Reading a nanobody interface with GroES

The target is GroES, a co-chaperonin, here from an uncultured virus. The site is made mostly of loops and short stretches of strand, with both nonpolar and charged side chains.

Target sequence: MSQIKFQPLRDWVVFNIPNIEKTDSGIIVPDQAKPSMTSNIVEVLAAGPDCKMVKEGDTVLVHPESPALVINVHSKEYACVNEFQVVGIVE

Starting nanobody: QVQLQESGGGLVQAGGSLRLSCAASGSIASFLYTTWYRQAPGKQREWVATMTGSGRIDYASSVEGRFTLSRDNAKNTVYLQMNSLKPEDTAVYYCNLRGLGRSYWGQGTQVTVSS

Structure prediction before any mutation:
């Protein structure tokens, strides 16, 4: 499990941007061959202190129509949603 | 549901410029990334440029230095400024918004660059 140098607040849930392919230069090349893939099952890299159920290391299903915030921290990009956007924890 | 409308295509001589617009019916700030693709007749769709939700931009090597991607979140619009156009840039240009479980495509706008 990767640890990130970012502590989300409230009930924010942080994960890697799904379905993204990066080159050695860090160039983002979207997966145009898989536009309908289930990209909303993600591993939680960090969870805010107000999360009631979701925690770091969980695999979660996020609502597929959920808006997502993209952040840049230490030159790495992540996606974030609030815990209420998480449908469930995948075991 | 988000609908996309590309505009700004047309006929231009080599060396000229065009500015493409992709207007969304909803907020673009809540998507993971916005991408322009192009497709010439008889060829596979080609990636042109991508802007992430945080604003980082990457270009295909064939257009880097000539094309500039930008956005206006208040207008829910993404722009592709195309300078120093070449006949090889002739294609239908498509805008794509990528979310968590869905992506949205426009209908495309034709760009034709004459020699």
């Amino acid at each position: 499990m990767s640890q990130i140098k970012f502590q989300p607040l409230r009930d924010w849930v942080v994960f890697n941007i799904p379905n993204i392919e990066k080159t050695d230069s860090g160039i983002i090349v979207p997966d145009q061959a898989k536009p309908s893939m289930t990209s909303n099952i993600v591993e939680v890299l960090a969870a805010g202190p107000d999360c009631k159920m979701v925690k770091e290391g969980d695999t979660v299903l996020v609502h597929p129509e959920s808006p997502a915030l993209v952040i840049n921290v230490h030159s790495k990009e992540y996606a974030c949603v609030n815990e209420f956007q998480v449908v469930g924890i995948v075991e | 549901q988000v609908q996309l409308q590309e505009s700004g295509g047309g006929l231009v001589q080599a060396g000229g410029s065009l500015r493409l617009s992709c207007a969304a019916s909803g907020s673009i700030a809540s998507f993971l990334y916005t991408t322009w693709y192009r497709q010439a007749p008889g060829k596979q769709r080609e990636w042109v440029a991508t802007m992430t939700g945080s604003g980082r931009i990457d270009y295909a090597s064939s257009v880097e230095g000539r094309f500039t991607l930008s956005r206006d979140n208040a207008k829910n619009t993404v722009y592709l400024q195309m300078n120093s156009l070449k006949p090889e840039d002739t294609a239908v240009y498509y805008c794509n918004l990528r979310g968590l479980g869905r992506s949205y495509w426009g209908q495309g706008t034709q760009v034709t660059v004459s020699s």

Residues are numbered sequentially along each chain, without an antibody numbering scheme. Every structure and effect described here is computed, and none has been measured.

At the start, the binder's CDR1 lies against target Ile17, Pro18, Ile20, Pro67 and Ala68. CDR2 meets target Val70 and Glu77, while CDR3 reaches target Phe15 and the loop around Glu65. Each round makes one substitution in the binder and compares it with the reference, the best design so far.

Round 1. Is Gly53→Ser in CDR2 an upgrade?

Result: No, a predicted downgrade. The glycine only brushes target Val70, whereas serine rests against it and hydrogen bonds to its backbone. Binder Ser54, however, loses its own contact with Val70. Even a small side chain may disturb this turn, and the starting design remains the reference.

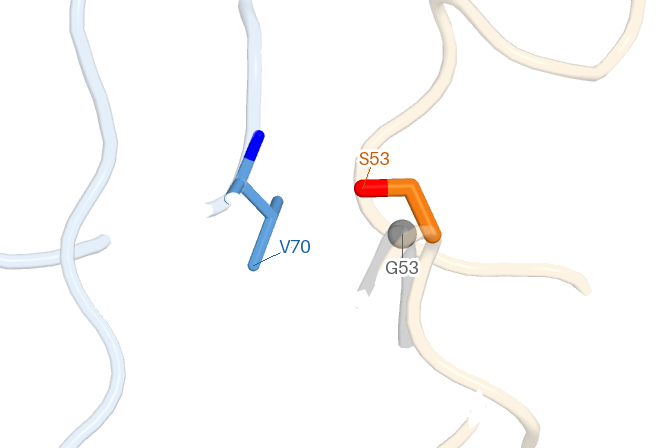
Gly53→Ser beside target Val70, with the old side chain in gray, the new one in orange and target residues in blue. Dashes in these pictures mark polar contacts in a single prediction; the text goes by what most predictions agree on, which may be fewer bonds.

Round 2. Does Gly53→Lys reduce binding to the target?

Result: Yes, it is predicted to reduce it. Lysine contacts target Val70 and hydrogen bonds to the backbone of target Ala68. Meanwhile binder Ser30 loses its backbone bond to Ala68 and its contact with Pro67, and binder Leu32 leaves target Ile17. The long side chain seems to settle in at CDR1's expense.

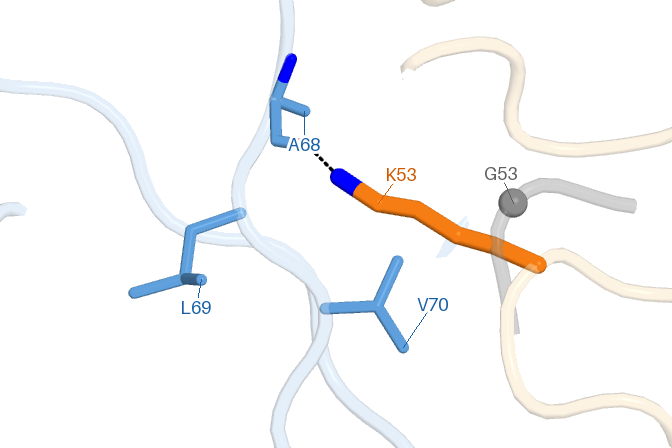
Gly53→Lys with target Ala68, Leu69 and Val70.

Round 3. Would Gly53→Arg tighten or loosen the grip on the target?

Result: Loosen it, and by a lot, in the prediction. The complex cannot be placed reliably, so there are no new contacts to read. Serine, lysine and arginine all fall short, suggesting that this turn needs glycine's small size or backbone freedom. Gly53 stays.

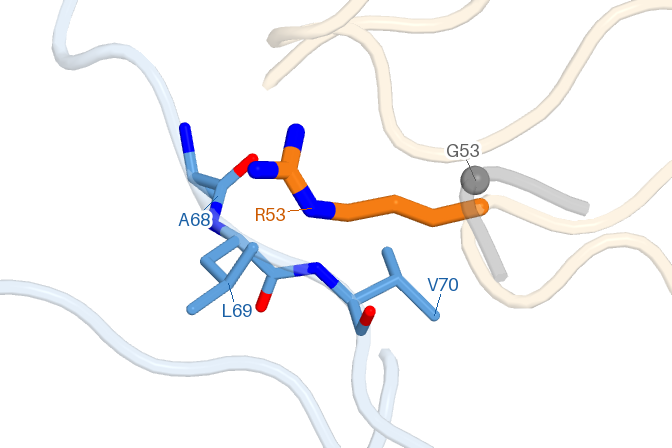
Gly53→Arg laid onto the reference's pose, near target Ala68, Leu69 and Val70.

Round 4. Is Thr52→Tyr in CDR2 an upgrade?

Result: Yes, a predicted upgrade. Threonine touches and hydrogen bonds to target Glu77. Tyrosine gives up the bond but keeps the contact, and its ring extends to target Ile17 and Ile20, plausibly covering nonpolar surface that threonine cannot reach. The binder shifts: its Leu32 leaves Ile17, its Thr50 meets Ile20, and its Arg98 engages target Pro18 and Thr38. This design becomes the reference.

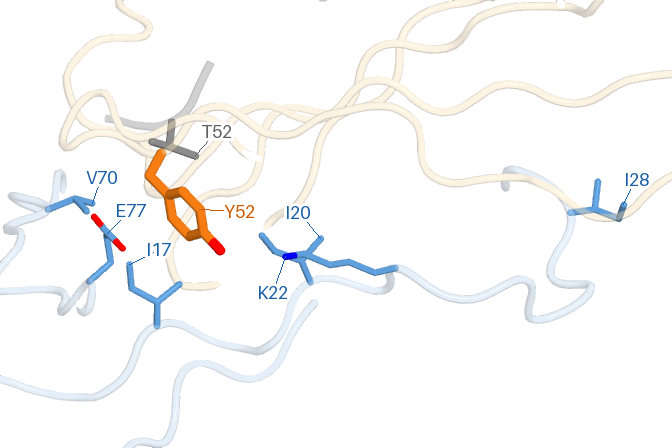
Thr52→Tyr among target Ile17, Ile20, Val70 and Glu77.

Round 5. Does Arg102→Tyr in CDR3 reduce binding?

Result: No, predicted binding holds. Arginine forms a salt bridge with target Glu65, contacts Met37 and bonds through the backbone to Thr38. Tyrosine drops both polar links but lies against target Pro35, Met37, Pro64 and Glu65, and binder Leu100 gains target Val62. Broader packing apparently offsets the lost bonds. With no clear gain, Arg102 stays.

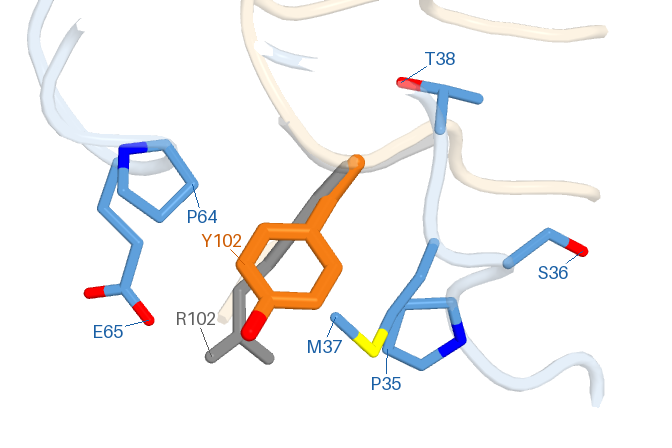
Arg102→Tyr with target Pro35, Met37, Thr38, Pro64 and Glu65.

Round 6. Would Ser54→Asn in CDR2 tighten or loosen the grip?

Result: Loosen it sharply, as modelled. Both residues touch target Val70 and hydrogen bond to target Glu77, so the local contacts do not explain the drop. Farther away, backbone bonds vanish between binder Ser30 and target Ala68 and between binder Gly101 and target Thr38. The larger amide may nudge the whole binder out of alignment. Ser54 is kept.

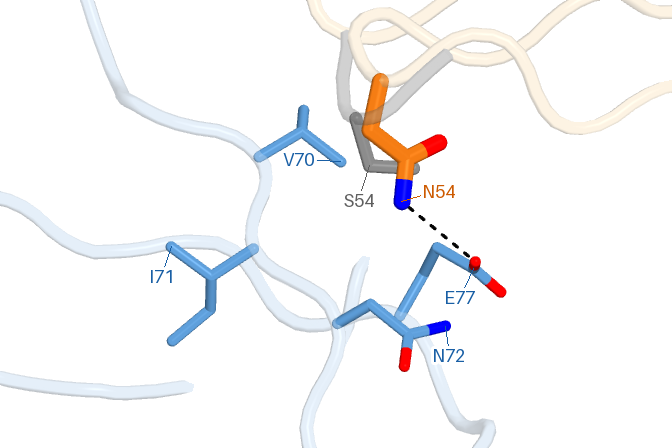
Ser54→Asn near target Val70, Ile71, Asn72 and Glu77.

Round 7. Is Asp58→Gln in CDR2 an upgrade?

Result: No, more of a sidegrade in the prediction. Aspartate only grazes target Lys22, and glutamine grazes Lys22 and Ile20. The position seems too peripheral for its charge to matter much, and the reference is unchanged.

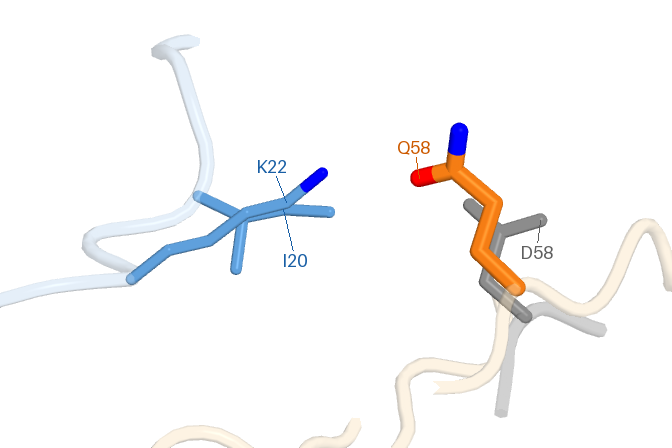
Asp58→Gln near target Ile20 and Lys22.

Round 8. Does Arg98→His in CDR3 reduce binding?

Result: Yes, predicted binding falls. Arginine lies against target Pro18 and Thr38 and hydrogen bonds to Thr38, while the shorter histidine hardly reaches Pro18 and Asn19. The binder moves, gaining contacts with target Ile17, Val29 and Pro30 but losing hydrogen bonds to the backbone at Pro18, Glu21 and Ala68. Arginine's reach probably helps hold the orientation, and it stays.

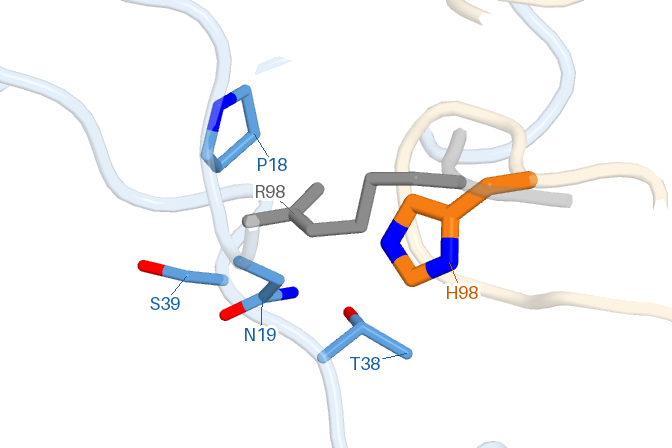
Arg98→His with target Pro18, Asn19, Thr38 and Ser39.

Round 9. Would Ser30→Gly in CDR1 tighten or loosen the grip?

Result: Tighten it, according to the prediction. Glycine gives up serine's contact with target Pro67 but preserves the backbone bond to target Ala68, and binder Leu100 gains target Val62. The useful part of this residue appears to be its backbone, which may sit more comfortably without a side chain. Gly30 joins Tyr52 in the new reference.

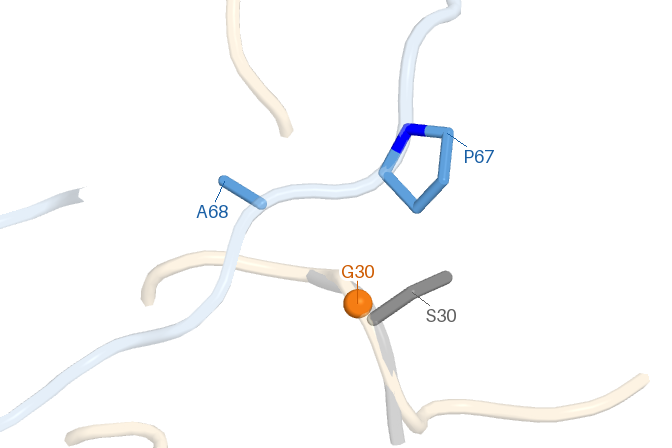
Ser30→Gly beside target Pro67 and Ala68.

Round 10. Is Leu100→Ile in CDR3 an upgrade?

Result: Yes, it is modelled as an upgrade. Leucine sits among target Phe15, Val62, Ser66 and Ala68. Isoleucine keeps these neighbours and adds Asn40 and Pro64. The two side chains have the same size and similar hydrophobicity, so branching closer to the backbone likely fits this pocket better. Ile100 is carried into the reference.

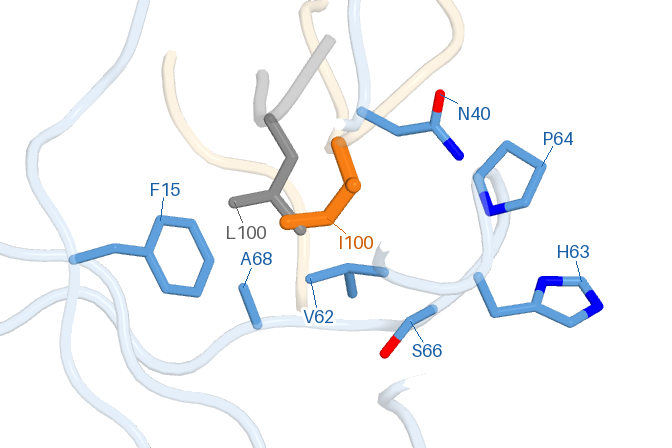
Leu100→Ile among target Phe15, Asn40, Val62, Pro64, Ser66 and Ala68.

Round 11. Does Ile100→His reduce binding?

Result: Yes, it is expected to. Histidine keeps most of isoleucine's neighbours but loses target Asn40. New contacts elsewhere, including backbone bonds from binder Arg45 to target Asp24 and binder Arg102 to target Thr38, do not compensate. A flat, polar ring is probably a poorer match for target Phe15 and Val62 than a branched hydrocarbon. Ile100 stays.

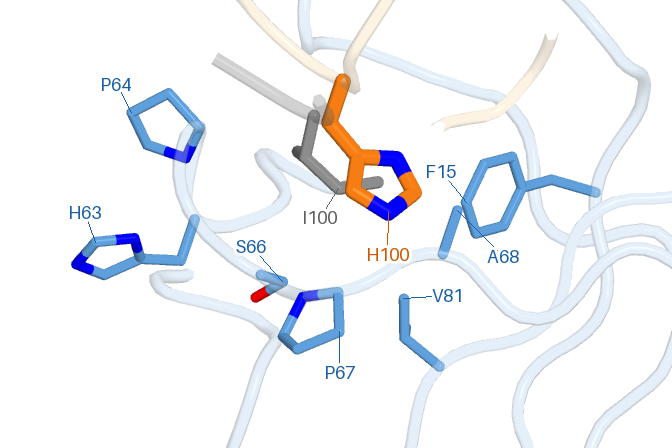
Ile100→His with target Phe15, Pro64, Ser66 and Ala68.

Round 12. Would Phe31→Asp in CDR1 tighten or loosen the grip?

Result: Loosen it greatly, the prediction says. Both residues merely skim target Val70, so direct contact cannot account for this. Despite some gains elsewhere, binder Gly30 loses its bond to target Ala68, Tyr52 loses target Ile17 and Ile100 loses target Pro64. Phenylalanine may support the shape of CDR1 in a way a small charged residue cannot. It is retained.

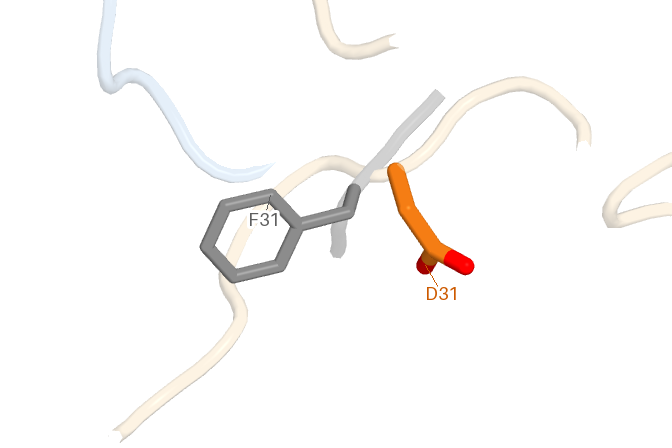
Phe31→Asp, with no target residue close enough to be drawn.

Round 13. Is Gly30→Ile an upgrade?

Result: No, a large predicted downgrade. Isoleucine touches target Pro67, as serine did, but the backbone bond to target Ala68 is gone. New framework contacts with target Val29 and Pro30 do not rescue it. Glycine beats both serine and isoleucine, which suggests that bulk here hinders the close approach of the backbones. Gly30 stays.

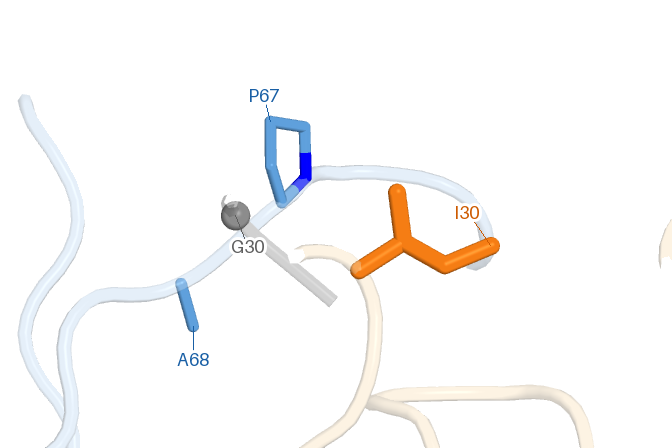
Gly30→Ile beside target Pro67 and Ala68.

Round 14. Does Gly101→Glu in CDR3 reduce binding?

Result: Yes, computed binding weakens. Glycine makes backbone-to-backbone hydrogen bonds with target Thr38 and Pro64. Glutamate replaces them with a backbone bond to Ser39 and contacts with Asn40 and Pro64. Its neighbours suffer too: binder Arg98 loses its bond to Thr38, Ile100 leaves target Ala68 and Arg102 no longer rests against target Glu65. The gap between these target loops seems to suit a bare backbone, so Gly101 is kept.

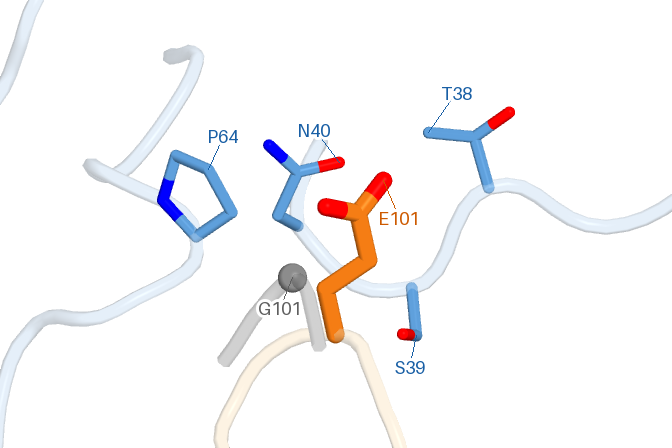
Gly101→Glu among target Thr38, Ser39, Asn40 and Pro64.

Round 15. Would Leu32→Gln in CDR1 tighten or loosen the grip?

Result: Loosen it severely, as computed. Leucine rests against target Pro18, and with glutamine no dependable arrangement of the complex emerges. A polar amide may be costly on this nonpolar surface, though there are no contacts to confirm that. Leu32 stays.

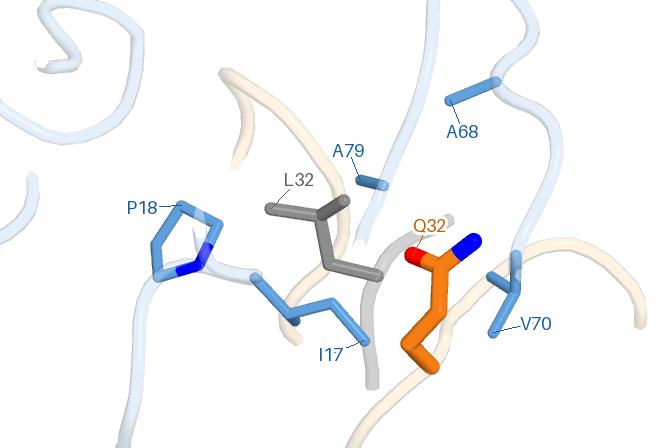
Leu32→Gln near target Ile17, Pro18, Ala68, Val70 and Ala79.

Round 16. Is Tyr52→Lys an upgrade?

Result: No, a steep predicted downgrade. Lysine forms a salt bridge with target Glu77 but abandons tyrosine's contacts with Ile17 and Ile20. An exposed charge pair competes with water, and here it appears to be worth much less than covering the isoleucines. The reference stands.

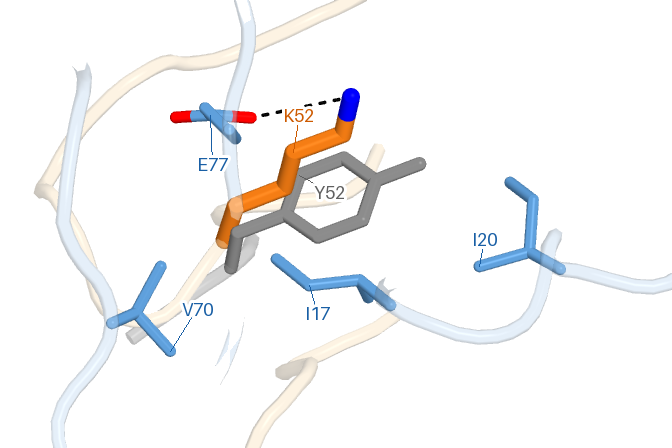
Tyr52→Lys with target Ile17, Ile20, Val70 and Glu77.

Round 17. Does Tyr52→His reduce binding?

Result: Yes, it reduces predicted binding. Histidine hydrogen bonds to target Glu77 but misses Ile17 and Ile20. The binder shifts, and although its Arg98 gains a bond to the backbone of target Pro18, its Leu32 and Tyr33 lose their links to that residue and its Trp47 leaves target Lys22. Threonine, lysine and histidine all engage Glu77, but only tyrosine spans the isoleucines, the likely source of its advantage. Tyr52 stays.

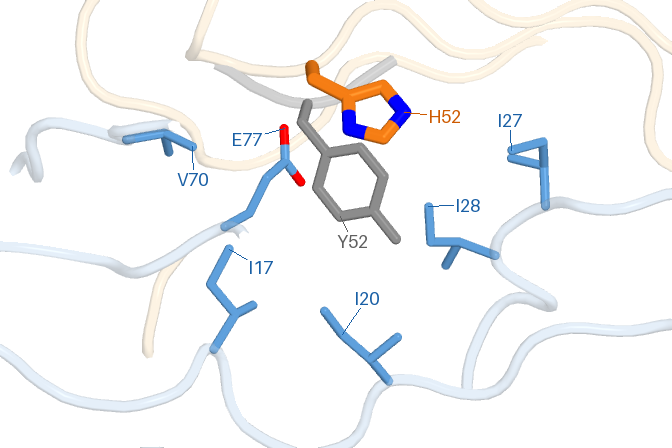
Tyr52→His with target Ile17, Ile20, Val70 and Glu77.

Round 18. Would Asn96→Asp in CDR3 tighten or loosen the grip?

Result: Loosen it, in the prediction. Neither residue keeps a steady contact with the target, so the effect is presumably indirect. The binder moves, gaining contacts with target Ile17, Val70 and Lys22, while its Arg98 loses packing against target Pro18 and Thr38 and its Tyr33 loses the bond to Pro18. The new negative charge might draw nearby Arg98 out of position. Asn96 is retained.

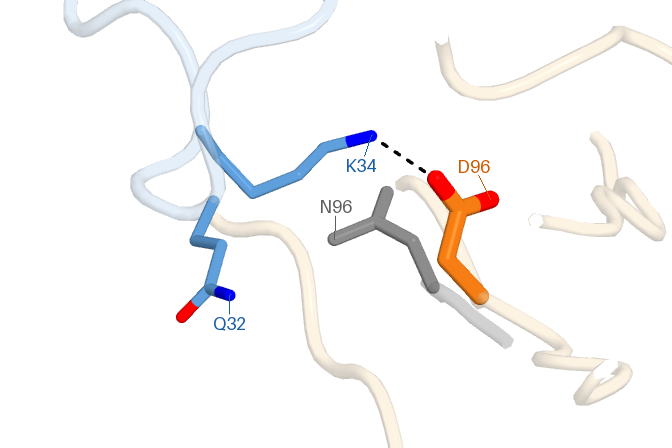
Asn96→Asp with target Gln32 and Lys34.

The best design overall carries Ser30→Gly, Thr52→Tyr and Leu100→Ile. It is predicted to bind far better than the starting nanobody, and its interface is modelled with confidence.

Final nanobody: QVQLQESGGGLVQAGGSLRLSCAASGSIAGFLYTTWYRQAPGKQREWVATMYGSGRIDYASSVEGRFTLSRDNAKNTVYLQMNSLKPEDTAVYYCNLRGIGRSYWGQGTQVTVSS

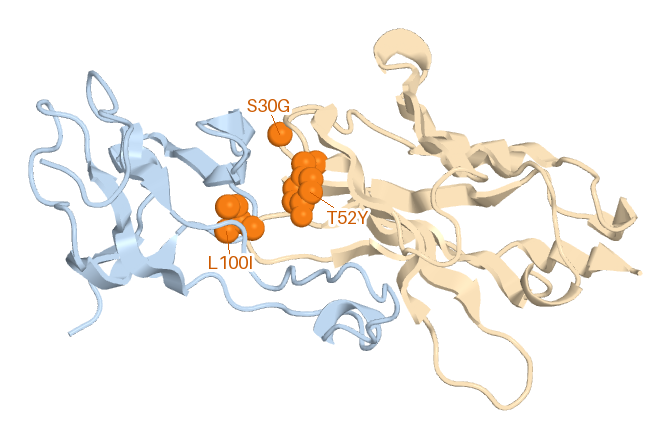
The whole final complex, with the target in pale blue, the binder in pale orange and the side chains that differ from the start as orange spheres.

The predictions favor a binder that covers this target's nonpolar patches. That means a large aromatic at binder position 52 across target Ile17 and Ile20, alongside Tyr33, a nonpolar residue at 32 against target Pro18, and isoleucine at 100 beside target Phe15 and Val62. They favor glycine at 30 and 101, where the binder's backbone pairs with target Ala68, Thr38 and Pro64, and also at 53. Polar contacts do best with a small serine at 54 for target Glu77 and a long arginine at 98 for target Thr38. Binder positions 58 and 102 tolerate the alternatives tried.

The predictions argue against adding side chains at those glycines, enlarging Ser54, trading nonpolar coverage for a hydrogen bond or salt bridge, and placing aspartate at 31 or 96, which seem to matter even with little direct contact with the target.